The binder covered a largely helical surface on a bacterial DUF6036 domain-containing protein, where small alanines and glycines lay alongside a proline, several phenylalanines and a number of acidic residues. Every structure here was a computed model of the two proteins together, and every binding outcome was a prediction rather than a measurement.

The target sequence was: MRRVHLEHIIRAAAGVTGDNEIVVIGSQAILAQVPDPPEELTVSMEADVFPKNLLEMADAIDGALGEFSPFHDEFGYYASTVGPETAVAPEGWMQRLVPLRNENTGDAIGWCLELHDLILAKLAAGRDKDLRYCETAARTGLVDTAKLRTRIPLMTPERADLGRLYGYVERLESLRLKGPLLRGPGL

The starting design, a 65-residue minibinder, was: MSREERRERFKERVRELIAFLRKSGEMSGKFDLDLYAAFTRALFEEIPIEPEEAAEIWREVKAEL

In silico complex, binder last:
Amino acid sequence: MRRVHLEHIIRAAAGVTGDNEIVVIGSQAILAQVPDPPEELTVSMEADVFPKNLLEMADAIDGALGEFSPFHDEFGYYASTVGPETAVAPEGWMQRLVPLRNENTGDAIGWCLELHDLILAKLAAGRDKDLRYCETAARTGLVDTAKLRTRIPLMTPERADLGRLYGYVERLESLRLKGPLLRGPGL
Amino acid sequence: MSREERRERFKERVRELIAFLRKSGEMSGKFDLDLYAAFTRALFEEIPIEPEEAAEIWREVKAEL
């Protein structure tokens, strides 16, 4: 999805929940910080969200804006409700959220997971698609690997293997030392 | 209210919403997001339904058309 699609989801989620503040986690949170990222980082049509203040209304997002909803049928993208406990992100991630607010959000605030917290959450998940996301972000110069290293100790050890995280960050550093990849040859 | 009565009331409200969205779309040429959001907010506040069951009801009503 593109930034305007995320902005539309934020507006819709605010209207459906009555909460003017929508937390955005997962791969599409990048759109608040990098408005036009590499296409490989925009392949998901799902925005992972929850209302910041009215958590009791979270299920309404899945019900009204989720997969197979009338919203999804009309627009081809959708929201998925997640709880704040779903974010396997470094301690303090709530205070680092990046705001997205404009006319397209209907003046609602999207609180988007900061890119380096997002990268660490994906490295902790460790699925092939998550690792490819992180590698593309590093190759295209979007990732400060020193920032990743300072945040690894803030991960929850019960939910994340810190040794494995340091190993992945070392790999991302190696990709960055080879220089940025040219974006065009992906055909 | 029993779970089945709650489900049937929810389904009836969904029929109303889809009919209204269809008529609104015919008049304006676009999906009325603000109407959709306001209606669904009131619906989920009045008749709490699990999201998976709501998705089933959406599909059932869509199949009736």

The binder's second helix supplied much of the interface, from L33 to E45, flanked by F31 in the preceding loop and by P51, W58 and K62 on the third helix. Each candidate was made from the best design so far, the incumbent.

## Candidate 1

L33N+Y36L+E50L was expected to be a much weaker binder than the starting design. Binder L33 had rested against target H8, R11, A12 and F71, while binder Y36 had lain against target P70 and F71 and hydrogen-bonded to the backbone of A64. The candidate could not be placed reliably. Losing nonpolar surface and the tyrosine hydroxyl may have outweighed any relief from removing binder E50's negative charge near target D59.

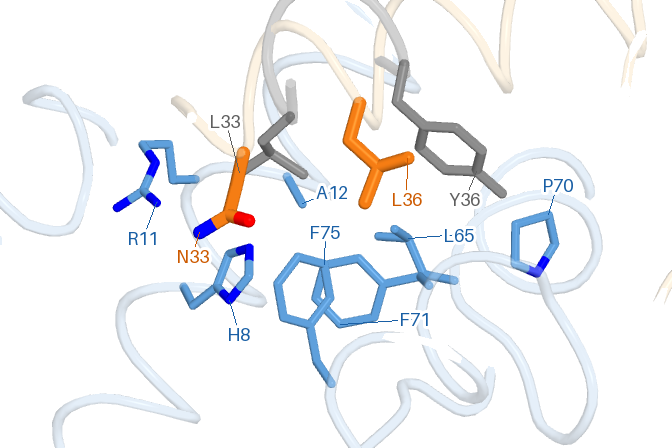
Y36L+L33N near target R11, P70 and F71, with old side chains gray, new ones orange and target residues blue. Each close-up shows one of several predicted models, with close polar atoms joined by dashes; the description keeps to bonds found in a majority of the models.

## Candidate 2

E45D+P51W+K62Y also gave a far weaker predicted binder. Its position was uncertain, so only the old contacts offered clues. Tyrosine could not reproduce the salt bridge from binder K62 to target D73, and tryptophan may have been awkward where binder P51 had met target D59 and D62.

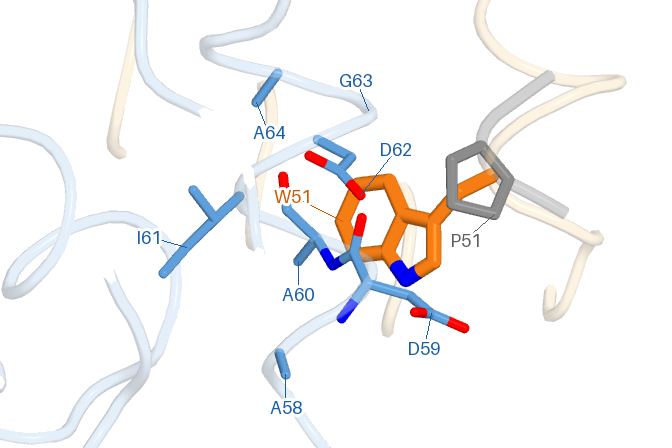
P51W, laid onto the earlier design's pose, near target D59 and D62.

## Candidate 3

With L33F+A37V+E45L, expected binding fell sharply. On the second helix, the larger F33 added target F75 to its partners, V37 added target A12, and L45 kept target M57. Elsewhere, binder R59 settled against target F68 and binder R41 lost target G18. These mostly enlarged contacts did not explain the result.

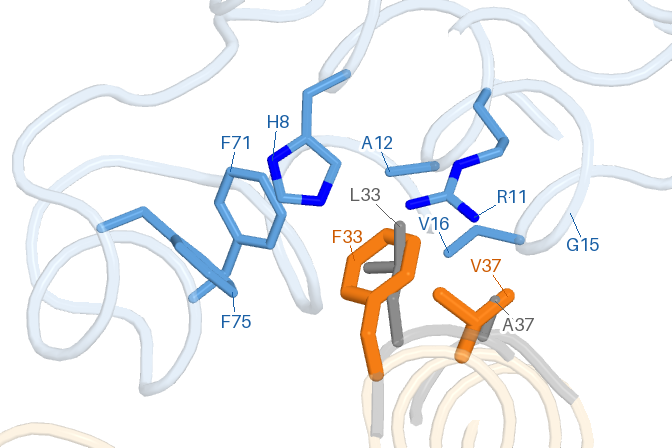
L33F+A37V with target A12, V16, F71 and F75.

## Candidate 4

F31Y+R41L+F44L was predicted to bind much more weakly, and no dependable arrangement emerged. Binder F31 had leaned on target E74 and F75, binder R41 on target V16 and G18, and binder F44 on target A60, G63 and A64. Such small residues leave room for a flat ring close to the helix backbone, a fit that leucine at 44 may not have matched.

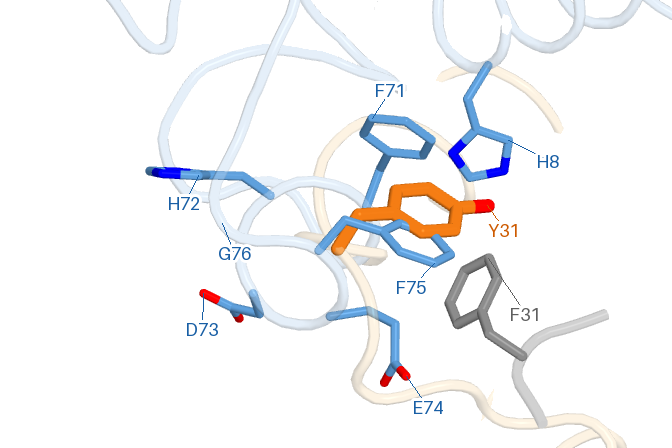
F31Y, overlaid on the earlier pose, beside target E74 and F75.

## Candidate 5

A much weaker binder was expected from L33I+Y36P+A37Y+E45R, which could not be docked with confidence. Proline at 36 removed a hydrogen-bonding ring and probably disturbed the second helix. Binder A37 had fitted against target G15 and V16, where tyrosine may have been too bulky.

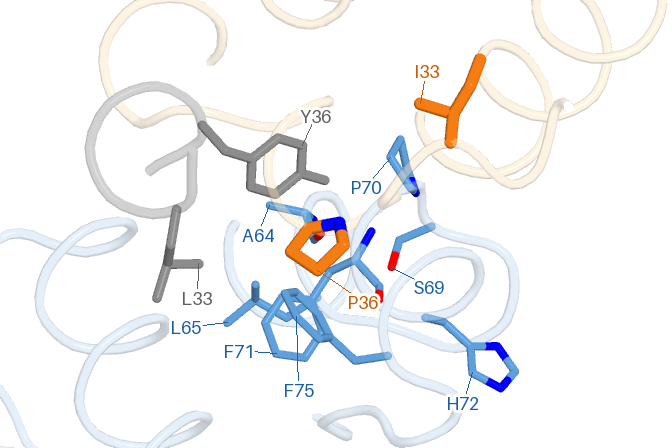
Y36P+L33I, overlaid on the earlier pose, near target A64, P70 and F71.

## Candidate 6

F31V+Y36Q+E45L+E50D greatly weakened predicted binding, so the starting design remained the incumbent. The new contacts were uncertain. Both rings facing the target's P70 to F75 stretch were gone, which plausibly cost buried surface, and aspartate at binder position 50 kept the negative charge that had sat near target D59.

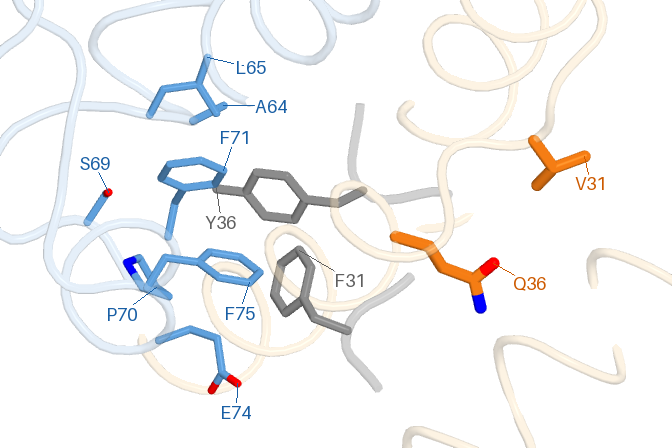
Y36Q+F31V with target P70, F71, E74 and F75.

## Candidate 7

D34E+A42T+R59Q was expected to be a stronger binder, and all three changes were carried forward. On the third helix, R59 had only grazed target F68, whereas glutamine hydrogen-bonded to that residue's backbone. Binder position 42 had no steady contact before or after. In this model binder E34 lacked the salt bridge that D34 had made with target R11, and binder L33 lost target H8. The new hydrogen bond was therefore the likeliest visible benefit, though it was not tested alone.

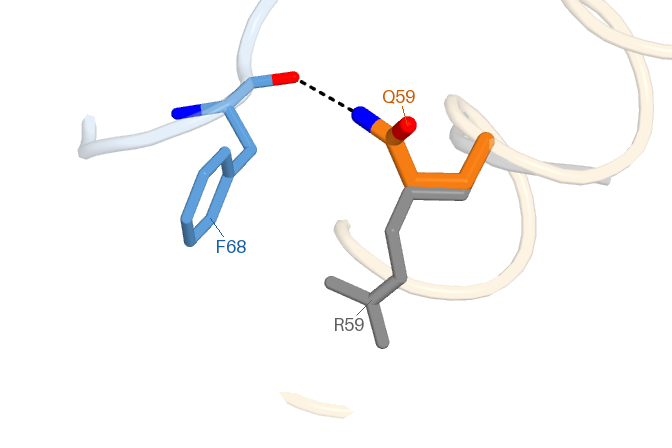
R59Q beside target F68.

## Candidate 8

Against the new incumbent, L33T+A37Y+P51Y+W58Y was predicted to be a far weaker binder. It had no trustworthy placement. Two compact side chains had become large rings, inviting crowding, and the binder had given up W58, whose indole had covered target S69 and P70 and hydrogen-bonded to the backbone of target G63.

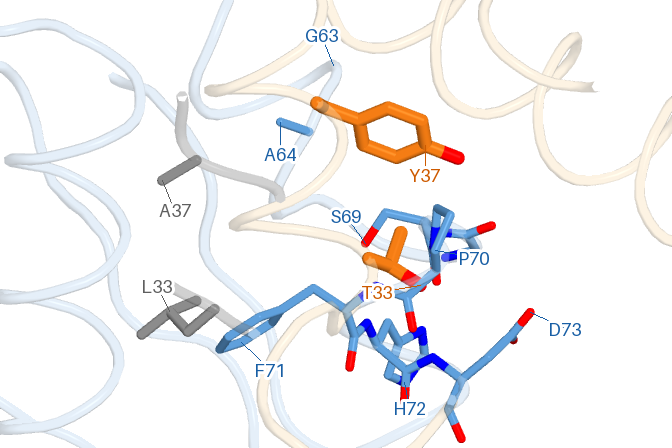
L33T+A37Y, laid onto the earlier pose, with target A64, P70 and F71.

## Candidate 9

A37V+R41Q+E45L+P51S left expected binding much weaker. Binder V37 gained target A12, but binder L33 lost it, and L45 stayed on target M57. Binder Q41 kept target V16 without reaching G18, and binder S51 kept target D62 without D59. Thinner packing at 41 and 51, or the loss of glutamate at 45, may have been responsible.

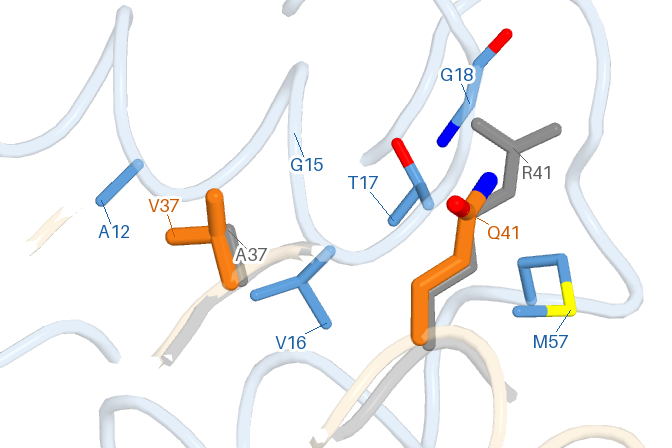
R41Q+A37V with target A12, G15, V16 and G18.

## Candidate 10

S2T+K23R+E45R was expected to bind about as well as the incumbent, which stayed in place. Binder positions 2 and 23 made no lasting contact, and R45 only brushed target M57. Binder R41 exchanged its contact with target G18 for a hydrogen bond to the backbone of G15, so small gains and losses may have cancelled.

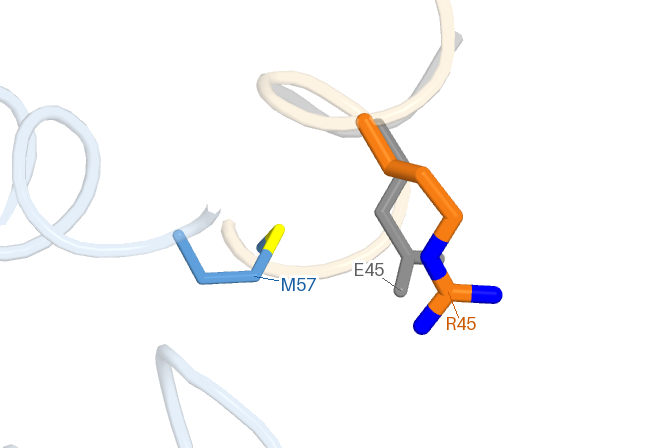
E45R beside target M57.

## Candidate 11

For F31D+F44I+Q59N+K62N, the prediction was a much weaker binder with no settled position. Aspartate at 31 risked repelling target E74, and asparagine at 62 could not form the salt bridge to target D73. The binder also lost its ring at 44, while the shorter amide at 59 may have fallen short of target F68.

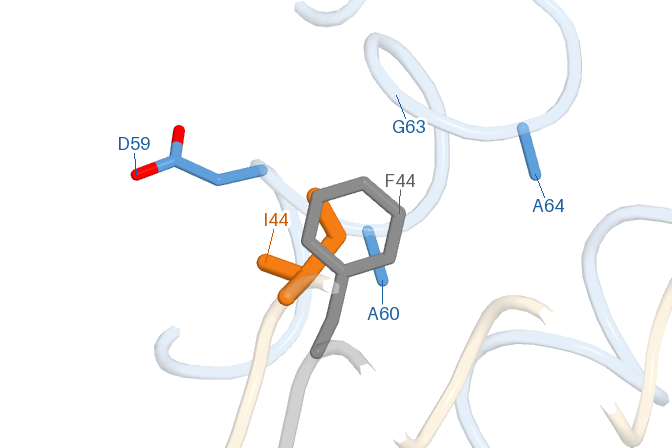
F44I with target A60, G63 and A64.

## Candidate 12

I18M+F31H+L33Q+Y36F was likewise expected to bind far more weakly, and its contacts could not be read reliably. Phenylalanine kept the ring at binder position 36 but lacked the hydroxyl that had bonded to target A64. That loss could not be separated from the more polar side chains at 31 and 33, which probably suited target F75 and F71 less well.

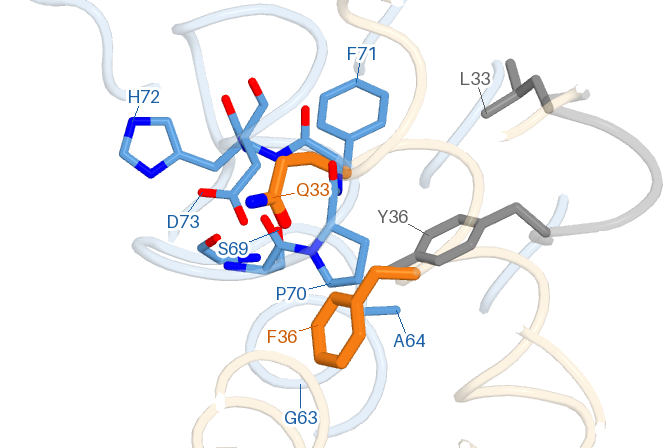
L33Q+Y36F, overlaid on the earlier pose, near target A64, P70 and F71.

## Candidate 13

Predicted binding dropped steeply with F31I+R41M+F44W+E45D. No convincing complex emerged, although binder positions 31 and 44 stayed hydrophobic. Shape may have mattered, since isoleucine is branched and tryptophan is wider than the ring that had covered target A60, G63 and A64. The changes at 41 and 45 could equally have contributed.

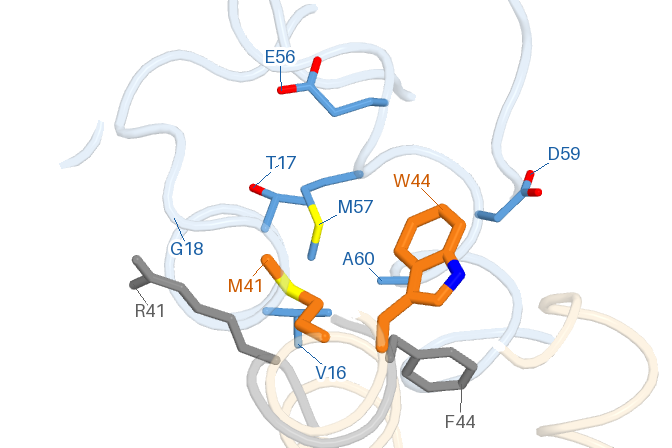
R41M+F44W, laid onto the earlier pose, near target V16, G18 and A60.

## Candidate 14

S2T+F20E+G25K+A37V was expected to be a stronger binder and became the incumbent. On the first helix, G25 had made no steady contact, but lysine reached target E74 and formed a salt bridge. Binder V37 added target A12 to G15 and V16, while binder T2 and E20 had no steady partners. Either new contact could have helped. A37V had also appeared in candidates 3 and 9, so valine was no guarantee of improvement.

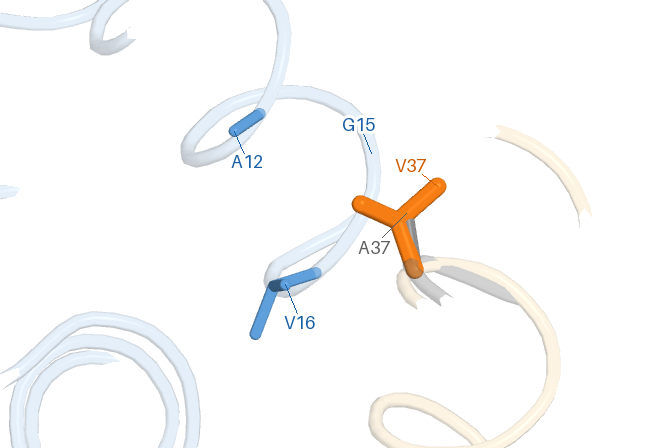
A37V with target A12, G15 and V16.

## Candidate 15

V37A+E45I+P51L+W58Y produced a much weaker predicted binder. Alanine at 37 gave up target A12, while binder I45 and L51 kept the existing partners. Binder Y58 still covered target S69 and P70, but hydrogen-bonded to target D73 instead of the G63 backbone. Binder F44 also lost target A64, suggesting a looser fit over that part of the surface.

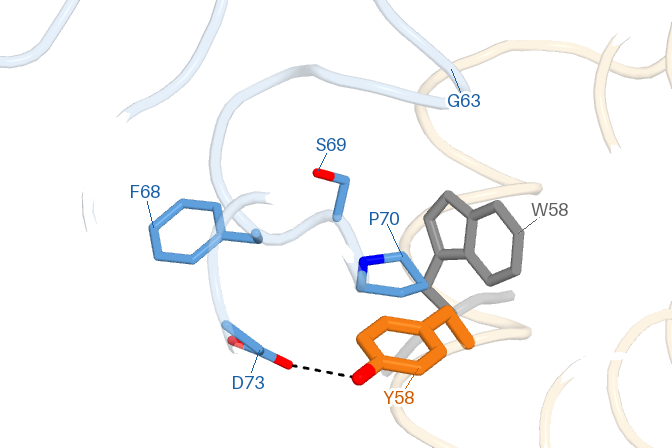
W58Y with target G63, S69, P70 and D73.

## Candidate 16

Much weaker binding was expected of F31L+Y36D+Q59E, whose placement was unresolved. Aspartate put a charge where binder Y36 had lain against nonpolar target P70 and F71. Glutamate at 59 removed the amide that had bonded to target F68, and both new charges may have been repelled by this acidic surface.

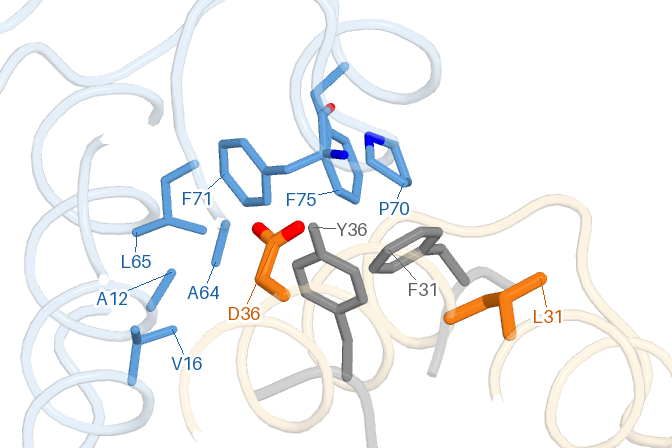
Y36D+F31L, overlaid on the earlier pose, near target A64, P70, F71 and F75.

## Candidate 17

I18M+K23R+E52S left expected binding essentially unchanged and was not kept. On the binder's first helix, M18 just reached target P70, while binder positions 23 and 52 had no steady contact before or after. The interface probably changed too little to matter.

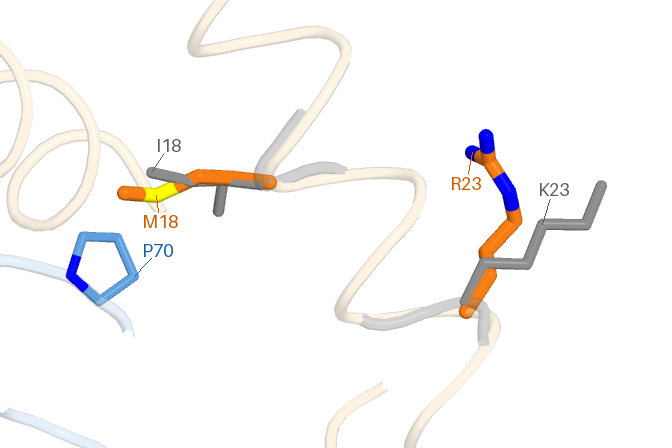
I18M+K23R with target P70.

## The design and its target

The best design was candidate 14, carrying S2T+F20E+G25K+D34E+A37V+A42T+R59Q. It was expected to be a much stronger binder than the start, and its interface was predicted with confidence. In its model, binder E34 did form a salt bridge with target R11.

Its sequence was: MTREERRERFKERVRELIAELRKSKEMSGKFDLELYVAFTRTLFEEIPIEPEEAAEIWQEVKAEL

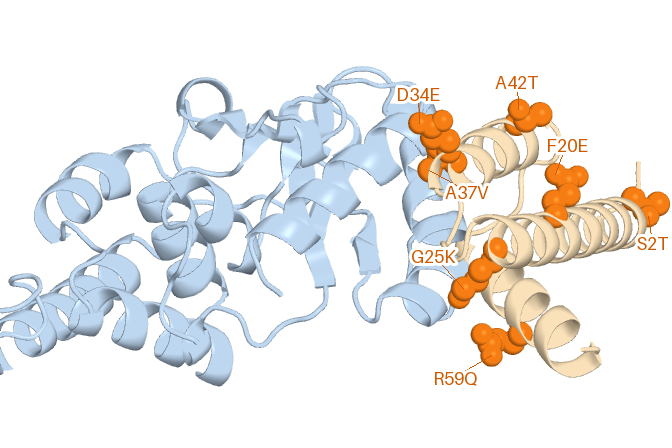
The whole final complex, with the target pale blue, the binder pale orange and side chains that differ from the start as orange spheres.

The predictions favored aromatic binder residues over the target's nonpolar patches: F31 by target F75, Y36 and W58 around target P70, and F44 over target A60 to A64. Beside them, they favored leucine at 33 and a small nonpolar residue at 37, with T40, R41 and P51 completing the packing. Binder Y36, W58 and Q59 supplied hydrogen bonds to the target backbone, while binder K25, K62 and E34 complemented target E74, D73 and R11.

The predictions disfavored candidates that replaced those rings, even with similar residues, made position 33 polar, put tyrosine at 37, or replaced R41, P51 or K62. Because changes always came in groups, each of these preferences remained an inference. Both predicted gains kept the aromatic core intact and added a polar contact at its edge.